Target, the thioredoxin-like fold domain-containing protein from Vagococcus: MNMGMTEVDTTKVDNNLGIIYGSDSAPVTIIEYINLRCPYCKQWWDERSPLIDKYVAEGKVKQVIKLFDKEKESLQRGNVMHQYVPNNMTAKEAIAKIYDTQDQWGDLSLDGVAEFAVNKLGLDRQPETESMTKKIAEECKENGVFFIPTMVINDHVFDQKISDEDLVSLLEKK

Starting antibody Fv, with VH and VL each numbered sequentially: VH: QITLKESGPTLVKPTQTLTLTCTVSGFSLTDYSVHWIRQPPGKALEWLGVISKHGDKYYNAAFMSRLTITKDNSKNQVVLTMNNMDPVDTATYYCARANGGRRGFKYWGQGTLVTVSS VL: DIQMTQSPSSLSASVGDRVTITCKASQDIDVLLAWYQQKPGKAPKLLIYDASKRATGVPDRFSGSGYGTDFTFTISSLQPEDIATYFCQQNYYHPYTFGQGTKLEIK

The predicted pose of the binder on its target:
């Protein structure tokens, strides 16, 4: 259900805030607002990462992953995991581990999630990530992004239910 | 100055089709969605539907079978069409817009009262 | 559809009084709730969005709070010009739905 997406102000999306893959010279930028505890964000990741990774590797797409800290109690566990994602080229490997084990840590206490990240996933807390996730949350307050996952390409806003045909069309626009 | 203004008939007979036009100024329909909302006399507001900046349409299921929203970006016009009008459809009809990224309807037309009677 | 229930349906108060109106959603809507003022024959005026944020130009005597299902709208010191009907609106799911309104009068 595409509830608040018609009201998102895409002019207030910072293409350089988040974890970045691909070239600034790419003709298309995709912005992905996700939370690592959200099952629909995991669905988007699992189903569409191979397609997006292909376009990124071909130099056609710049990908900006925005880890969006949410206030909802269940999603706060994802907020903890966000602090264990490095802001570098190893980010996708960390995110994949976190999503692949979501059903093991997704209902733990906040301290239990942090322990799981370190002891089971071998991840380190990332001191720079707190500043980044705070800026992303502030951006969402200003541009109206609320639901997750939310993706933005130019002035188009959509969620995980987008068809493959429509997604390819957006990724290939010049 | 952002404005929206509803125009169309004020009296419609039962079973007839209502067509209302929302004319906008101070912003482009390619940048903002426009919503239709009505208020029966003395009653709560009812959201009818929205047309997005890209022309995507979302309707309240209660009206979906007889409701159409269209637009012409070049004419700054959004058109509401509602078939098979009934006296219970008597209401003030508004078009409205949010304030870009800030939820809630900041900008409203003045409204037009449409009376449905025989 | 998400049902919005306001309380009270009408209210009479004196100038300078603190006025409180509540709105309850039939399911969790996080903070996605707006408050409007409507005077007879006029379009609604947006006062509060996202439960607690004042719209531009709205006096600071108007405030809102709440999260989830229970929301409160407050006028800290009632003024004569505040005579109106006040109502909430959720914008969490389509169709957007409105409370039935609270008619505020000055005694």
């Amino acid at each position: 259900m595409n509830m608040g997406m018609t009201e998102v102000d895409t002019t207030k999306v910072d293409n350089n805030l988040g974890i970045i893959y691909g070239s600034d010279s790419a003709p298309v930028t995709i912005i992905e607002y996700i939370n690592l505890r959200c099952p629909y964000c995991k669905q988007w990741w699992d189903e569409r990462s191979p397609l997006i990774d292909k376009y990124v590797a071909e130099g056609k797409v710049k990908q900006v992953i925005k880890l969006f800290d949410k206030e909802k109690e269940s999603l706060q566990r994802g907020n903890v995991m966000h602090q264990y994602v490095p802001n570098n080229m190893t980010a996708k490997e960390a995110i994949a581990k976190i999503y692949d084990t979501q059903d093991q840590w997704g209902d733990l206490s906040l301290d239990g999630v942090a322990e799981f990240a370190v002891n089971k996933l071998g991840l380190d807390r990332q001191p720079e990530t707190e500043s980044m996730t705070k800026k992303i949350a502030e951006e969402c307050k200003e541009n109206g992004v609320f639901f997750i996952p939310t993706m933005v390409i130019n002035d188009h806003v959509f969620d995980q239910k987008i068809s493959d045909e429509d997604l390819v069309s957006l990724l290939e626009k010049k | 100055q952002i404005t929206l203004k509803e125009s169309g008939p004020t009296l419609v007979k039962p079973t007839q089709t209502l067509t209302l036009t929302c004319t906008v100024s101070g912003f482009s329909l390619t940048d903002y969605s426009v919503h239709w909302i009505r208020q029966p006399p003395g009653k709560a507001l009812e959201w009818l539907g929205v047309i997005s900046k890209h022309g995507d349409k979302y309707y309240n299921a209660a009206f979906m079978s007889r409701l159409t929203i269209t637009k012409d970006n070049s004419k700054n016009q959004v058109v509401l069409t509602m078939n098979n009008m009934d006296p219970v459809d008597t209401a003030t009809y508004y078009c409205a817009r949010a304030n870009g990224g800030r939820r809630g309807f900041k900008y409203w037309g003045q409204g037009t009262l449409v009376t449905v009677s025989s | 559809d998400i049902q919005m229930t306001q309380s009270p349906s009408s209210l009479s108060a004196s100038v300078g009084d603190r006025v409180t109106i509540t709105c309850k959603a039939s399911q969790d809507i996080d903070v996605l709730l707006a408050w409007y003022q409507q005077k007879p024959g006029k379009a609604p005026k947006l006062l509060i969005y996202d439960a607690s944020k004042r719209a531009t130009g709205v006096p600071d005597r108007f405030s809102g709070s709440g999260y989830g299902t229970d929301f409160t709208f407050t006028i800290s010191s009632l003024q004569p010009e505040d005579i109106a009907t006040y109502f909430c609106q959720q914008n969490y799911y389509h169709p957007y739905t409105f409370g039935q309104g609270t008619k505020l009068e000055i005694k």

All structures here are computed, and each change in binding is a model's prediction about the interface, not a measurement.

## Variant 1

Problem: What does VL D30E, in CDR-L1, do to the starting design?

Solution: The predicted effect is negative. VL D30 rests against target F146. Glutamate keeps the charge and adds reach, but the variant cannot be placed reliably on the target, so contacts cannot explain the result. The starting design remains the template, the best design so far, on which the next variant is built.

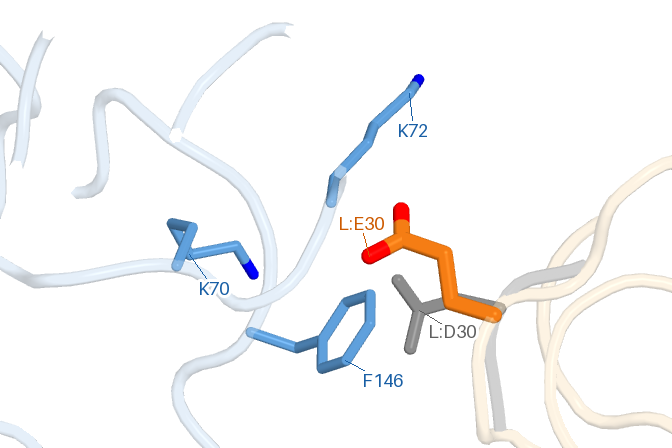
VL D30E near target K70, K72 and F146, with the old side chain gray, the new one orange and target residues blue. Only one of the repeated predictions is pictured each time, with dashes for its possible hydrogen bonds; the discussion ignores those that don't recur across predictions.

## Variant 2

Problem: VH K53G removes a CDR-H2 side chain. What follows?

Solution: The edit has a negative predicted effect. VH K53 lies against target D155 and hydrogen-bonds to its backbone. Glycine may give up that hold and loosen the loop, though the new pose is too uncertain to tell. The template stays.

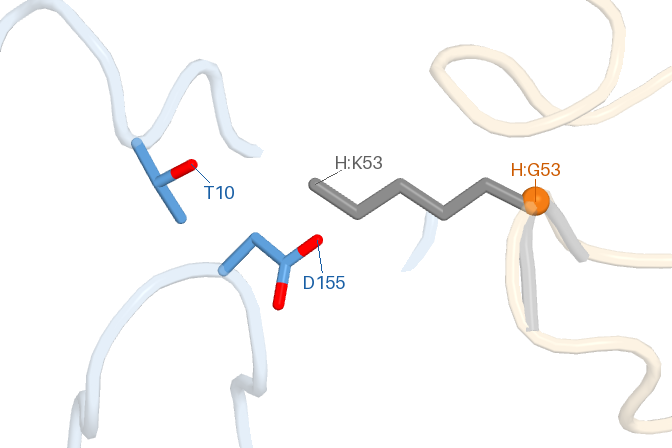
VH K53G, overlaid on the earlier pose, with target T10 and D155.

## Variant 3

Problem: How does VL L32P fare in CDR-L1?

Solution: Its predicted effect is strongly negative. VL L32 contacts target F146 and F147, an aromatic pair well suited to leucine. No dependable pose emerges for the variant, but proline plausibly covers less of these rings and distorts the loop. Leucine is kept.

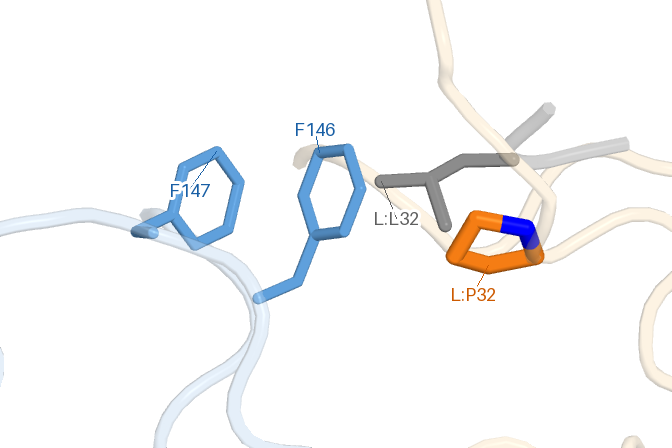
VL L32P beside target F146 and F147.

## Variant 4

Problem: What comes of VH G100P in CDR-H3?

Solution: The predicted effect is positive. VH G100 only grazes target E7, D9, K12 and E142, whereas proline settles against D9. Added packing and a stiffer loop may outweigh the losses: hydrogen bonds from VH S33 to target T6 and VH G101 to target G144, and the salt bridge from VH R102 to target E142. This variant becomes the template.

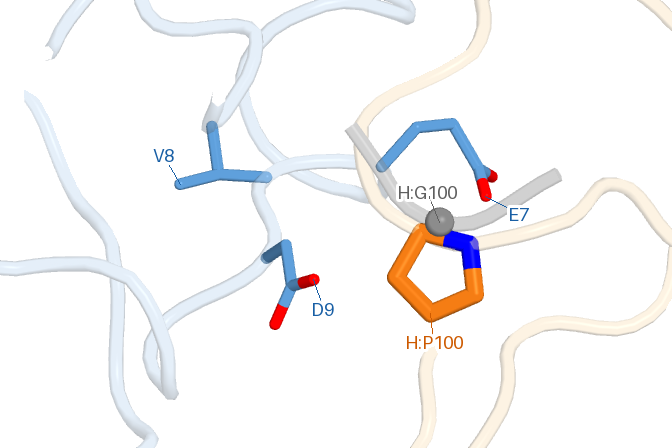
VH G100P with target E7, V8 and D9.

## Variant 5

Problem: VH Y58V trades a CDR-H2 ring for a small branched side chain. With what result?

Solution: A positive effect is predicted. In the template, VH Y58 touches target M1. Valine meets target M3 instead, and VH V50 joins it there. A compact nonpolar group may let the flexible methionine nestle closer. The edit carries forward.

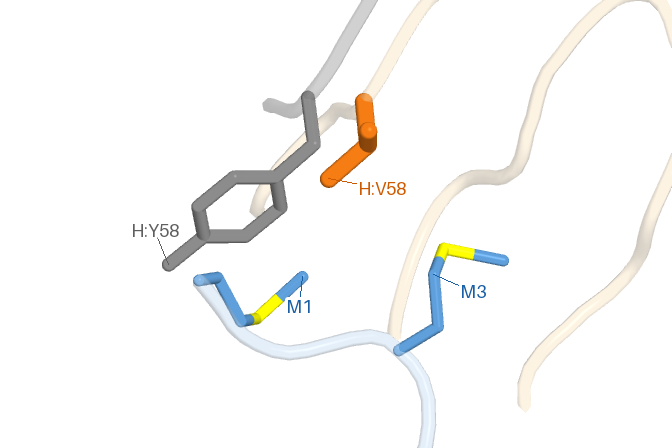
VH Y58V with target M1 and M3.

## Variant 6

Problem: What does VL D30E do with VH G100P and Y58V in place?

Solution: This time the predicted effect is positive. Glutamate keeps the contact with target F146 and also reaches target K72, without a modelled salt bridge, while VL V31 closes onto F146. The extra length seems useful only in the setting the VH edits create, so an edit's value can depend on its background. The template adopts VL E30.

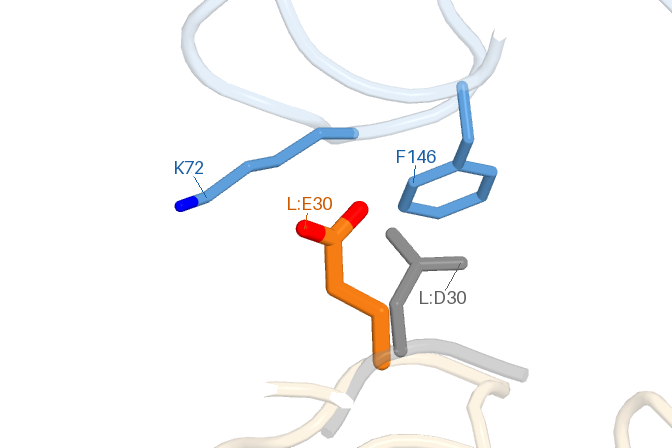
VL D30E with target K72 and F146.

## Variant 7

Problem: How do VH R103L in CDR-H3 and VL V31L in CDR-L1 fare together?

Solution: Their predicted effect is strongly negative. VH R103 hydrogen-bonds to the backbone of target G144 and leans on target F146; leucine, whose side chain cannot hydrogen-bond, contacts target E7 instead. VL position 31 touches F146 either way. Losing arginine is the likelier cause, but the edits are not separated. Neither is kept.

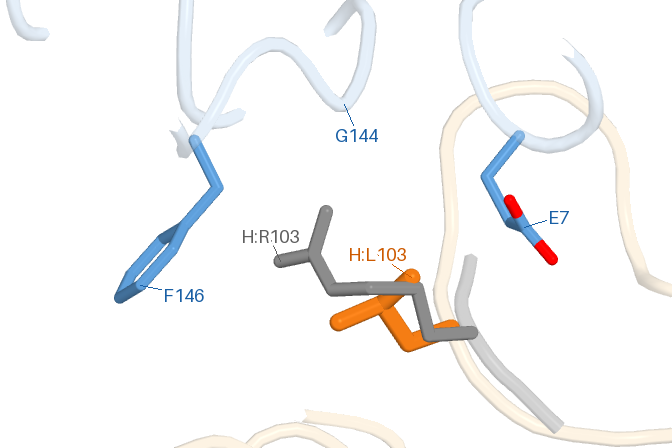
VH R103L with target E7, G144 and F146.

## Variant 8

Problem: What results from pairing VH A98L in CDR-H3 with VL Y93M in CDR-L3?

Solution: The pair has a positive predicted effect. VH A98 scarcely reaches target E7, while leucine fits against T6 and E7. VL Y93 has no lasting contact, and methionine only brushes target M3.

Nearby, VH D56 gains contact with target M5, and VH R102 hydrogen-bonds to the backbones of target E7 and G144. VH K53 loses its bond to target D155, and VH R103 releases target G144 and F146. Better filling of space may drive the gain, but neither edit can be credited alone. Both enter the template.

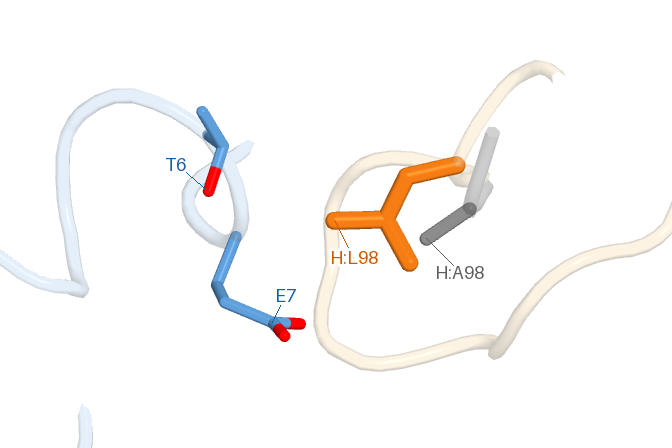
VH A98L with target T6 and E7.

## Variant 9

Problem: What happens with VL Y96M in CDR-L3?

Solution: Here the predicted effect is negative. VL Y96 both contacts target M3 and hydrogen-bonds to target E7. Methionine touches target M5 instead, and the pose shifts, breaking the backbone bond between VH R102 and E7 as other contacts form. The site appears to favor a ring with a polar tip. The template is unchanged.

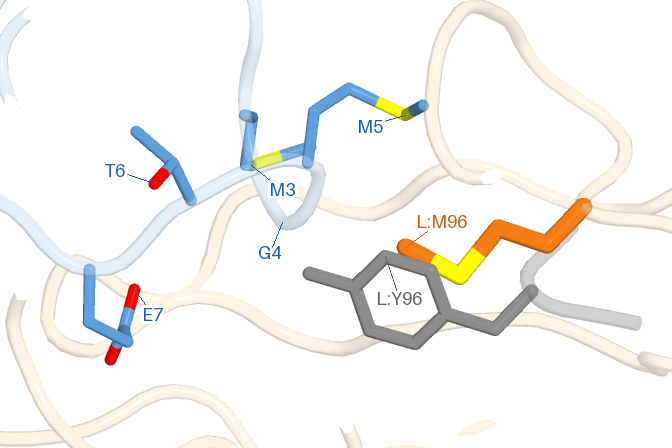
VL Y96M with target M3, M5 and E7.

## Variant 10

Problem: VH P100R adds a charge to CDR-H3. How does the design respond?

Solution: The effect is predicted to be negative. Arginine keeps proline's contact with target D9 and adds a salt bridge to it. However, the binder moves, and despite new hydrogen bonds, VH S33, H54 and D56 lose their packing against target T6, D155 and M5, respectively. Proline's rigidity probably matters more than the charge pair, and it stays.

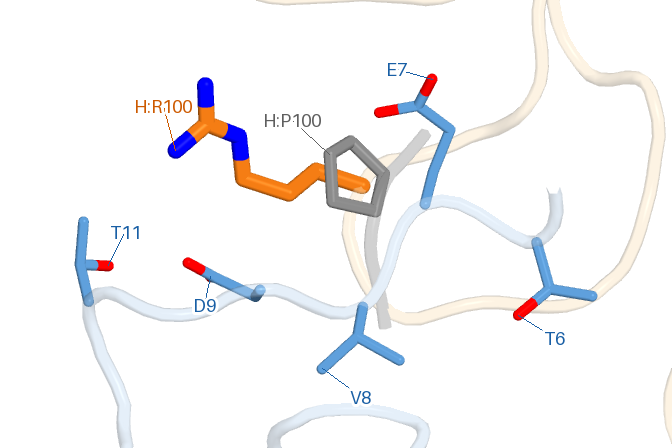
VH P100R with target E7, V8 and D9.

## Variant 11

Problem: What is the outcome of VH D56F in CDR-H2?

Solution: A strongly negative effect is predicted. Both side chains contact target M5, ordinarily a good partner for phenylalanine. Yet VH H54 loses its packing against target D155, as does VH R102 against target G144. The ring's bulk may disturb the wider fit, though the contacts hardly explain so large a drop. Aspartate remains.

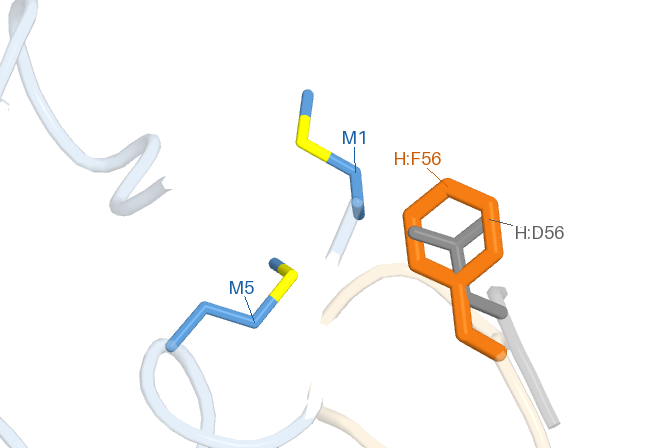
VH D56F with target M1 and M5.

## Variant 12

Problem: Where does VH R103P, in CDR-H3, lead?

Solution: It leads to a negative predicted effect. In this template, VH R103 hydrogen-bonds to the backbone of target K141 and forms a salt bridge with target E142. Proline can do neither and finds no stable partner. The shifted pose also sheds contacts with target M5 and T6, suggesting that arginine helps orient the binder. The edit is dropped.

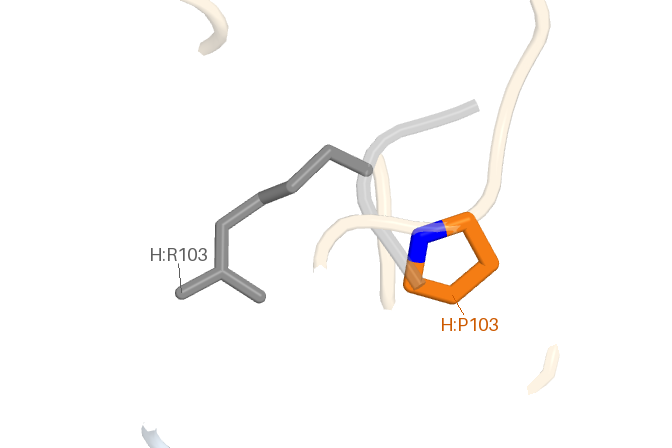
VH R103P, with the old binder overlaid on the new pose and no target residue near enough to draw.

## Variant 13

Problem: What does VH R102T do at the neighboring position?

Solution: The predicted effect is large and negative. VH R102 lies against target E7, G144 and F146 and bonds to the backbones of E7 and G144. Threonine holds no consistent contact, and the pose moves, with new hydrogen bonds from VH S33, H35 and R103 failing to compensate. It is probably too short to bridge these separate stretches of the target. The template stands.

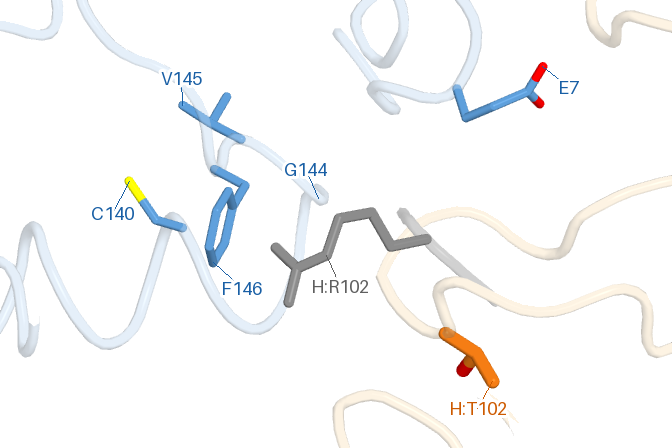
VH R102T with target E7, G144 and F146.

## Variant 14

Problem: How does VH V58Y in CDR-H2 combine with VH P100R in CDR-H3?

Solution: Together they have a strongly negative predicted effect. Valine's contact with target M1 disappears, and tyrosine finds no steady replacement. Arginine touches target D9, as proline does, but the binder shifts and VH R102 loses its backbone bond to target E7. Since VH P100R alone costs less, tyrosine likely adds to the penalty. Neither edit is retained.

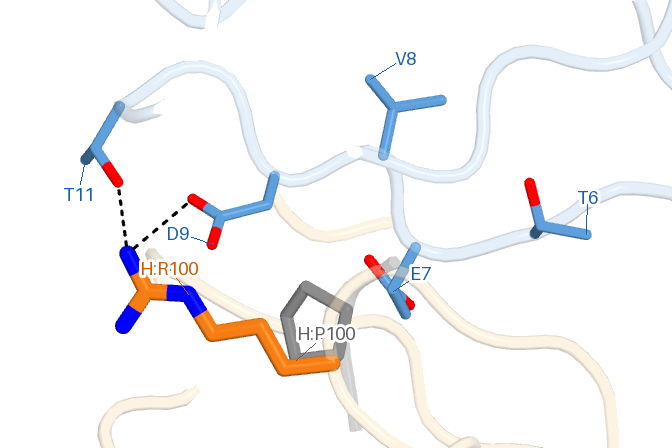
VH P100R beside target E7, V8 and D9.

## Variant 15

Problem: VH S52D places an acid in CDR-H2. What is the effect?

Solution: It is predicted to be negative. VH S52 sits against target M5, whereas aspartate only skims M5 and T6, and VH D56 also loses M5. A charge beside methionine, and near another aspartate, may be hard to accommodate. Serine stays.

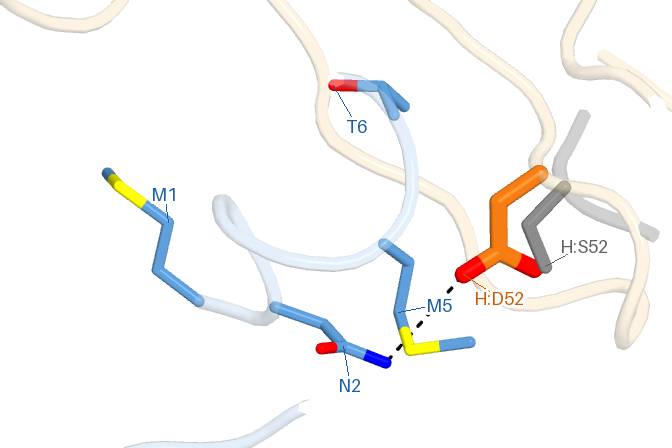
VH S52D with target M5 and T6.

## Variant 16

Problem: What follows from VH V58G in CDR-H2?

Solution: The predicted effect is strongly negative. Valine contacts target M1, while glycine hardly reaches target M3. In the altered pose VH V50 gains M3, but VH D56, L98 and R102 lose interactions with target M5, T6 and E7, respectively. With tyrosine also disfavored, this position seems to need moderate nonpolar bulk. Valine is kept.

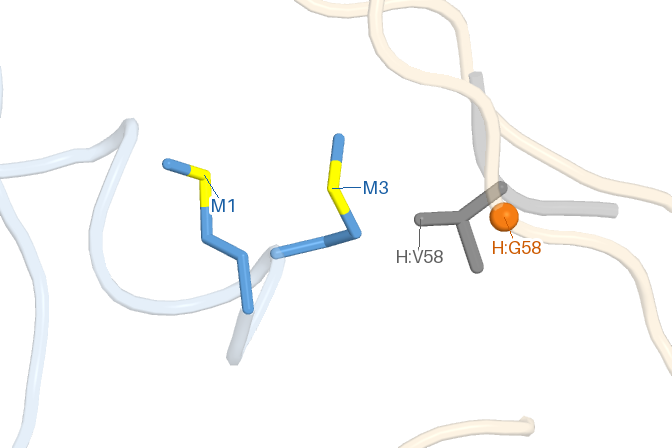
VH V58G with target M1 and M3.

## Variant 17

Problem: VH R103K exchanges one basic CDR-H3 residue for another. How does it fare?

Solution: The exchange has a strongly negative predicted effect. Lysine keeps the hydrogen bond to target K141 but loses the salt bridge to target E142. VL K53 pairs with E142 instead, and VL E30 with target K70, yet VH S33 and L98 leave target T6 and VL L32 leaves target F147. Charge alone appears insufficient; arginine's reach and broad guanidinium group may set the geometry. The template holds.

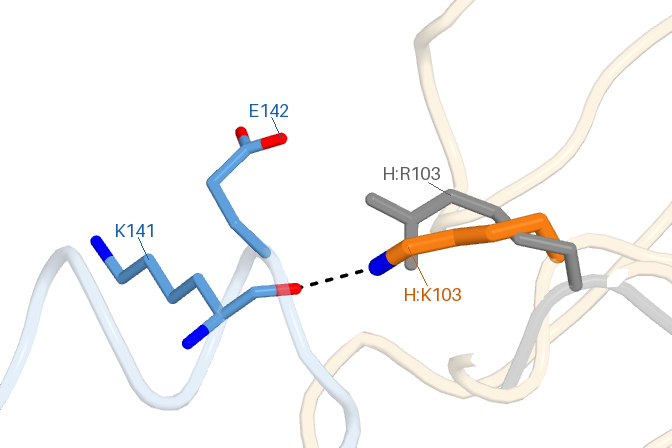
VH R103K with target K141 and E142.

## The resulting design

Variant 8 is the overall best, with a strongly positive predicted effect relative to the start. It carries VH Y58V, A98L and G100P with VL D30E and Y93M, and its interface is modelled with confidence.

Its sequence: VH: QITLKESGPTLVKPTQTLTLTCTVSGFSLTDYSVHWIRQPPGKALEWLGVISKHGDKVYNAAFMSRLTITKDNSKNQVVLTMNNMDPVDTATYYCARLNPGRRGFKYWGQGTLVTVSS VL: DIQMTQSPSSLSASVGDRVTITCKASQDIEVLLAWYQQKPGKAPKLLIYDASKRATGVPDRFSGSGYGTDFTFTISSLQPEDIATYFCQQNYMHPYTFGQGTKLEIK

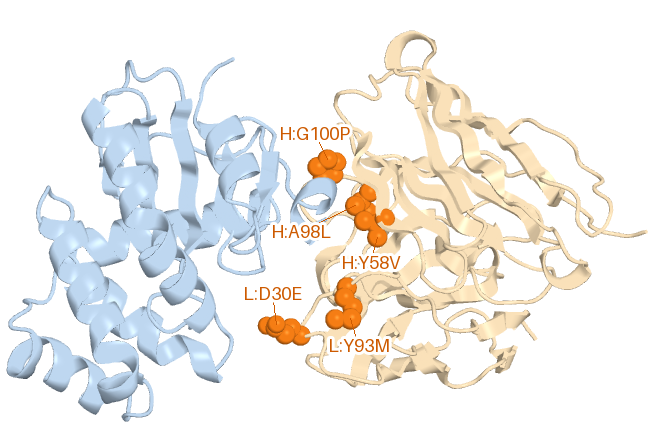
The final complex, with the target pale blue, the binder pale orange and side chains that differ from the start as orange spheres.

Along the target's N-terminal stretch, the predictions favor closely fitted side chains: VH V58 against M1, small VH S52 and D56 against M5, and rigid VH P100 against D9. VL Y96 offers packing to target M3 and a hydrogen bond to target E7. VH L98 covers target T6 and E7, although it is tested only in a pair.

They also favor arginine at VH 102, bridging target E7 and G144, and at VH 103, holding target K141 and E142. Target F146 and F147 are covered by nonpolar surface from VL L32 and Y92, helped by VL E30 in this background, while VH K53 and H54 meet target D155.

The predictions argue against glycine at VH 53 or 58, aromatic bulk at VH 56 or 58, an acid at VH 52, arginine at VH 100, proline at VL 32 and methionine at VL 96. They also discourage replacing VH R102 or R103, even when lysine at 103 preserves the charge.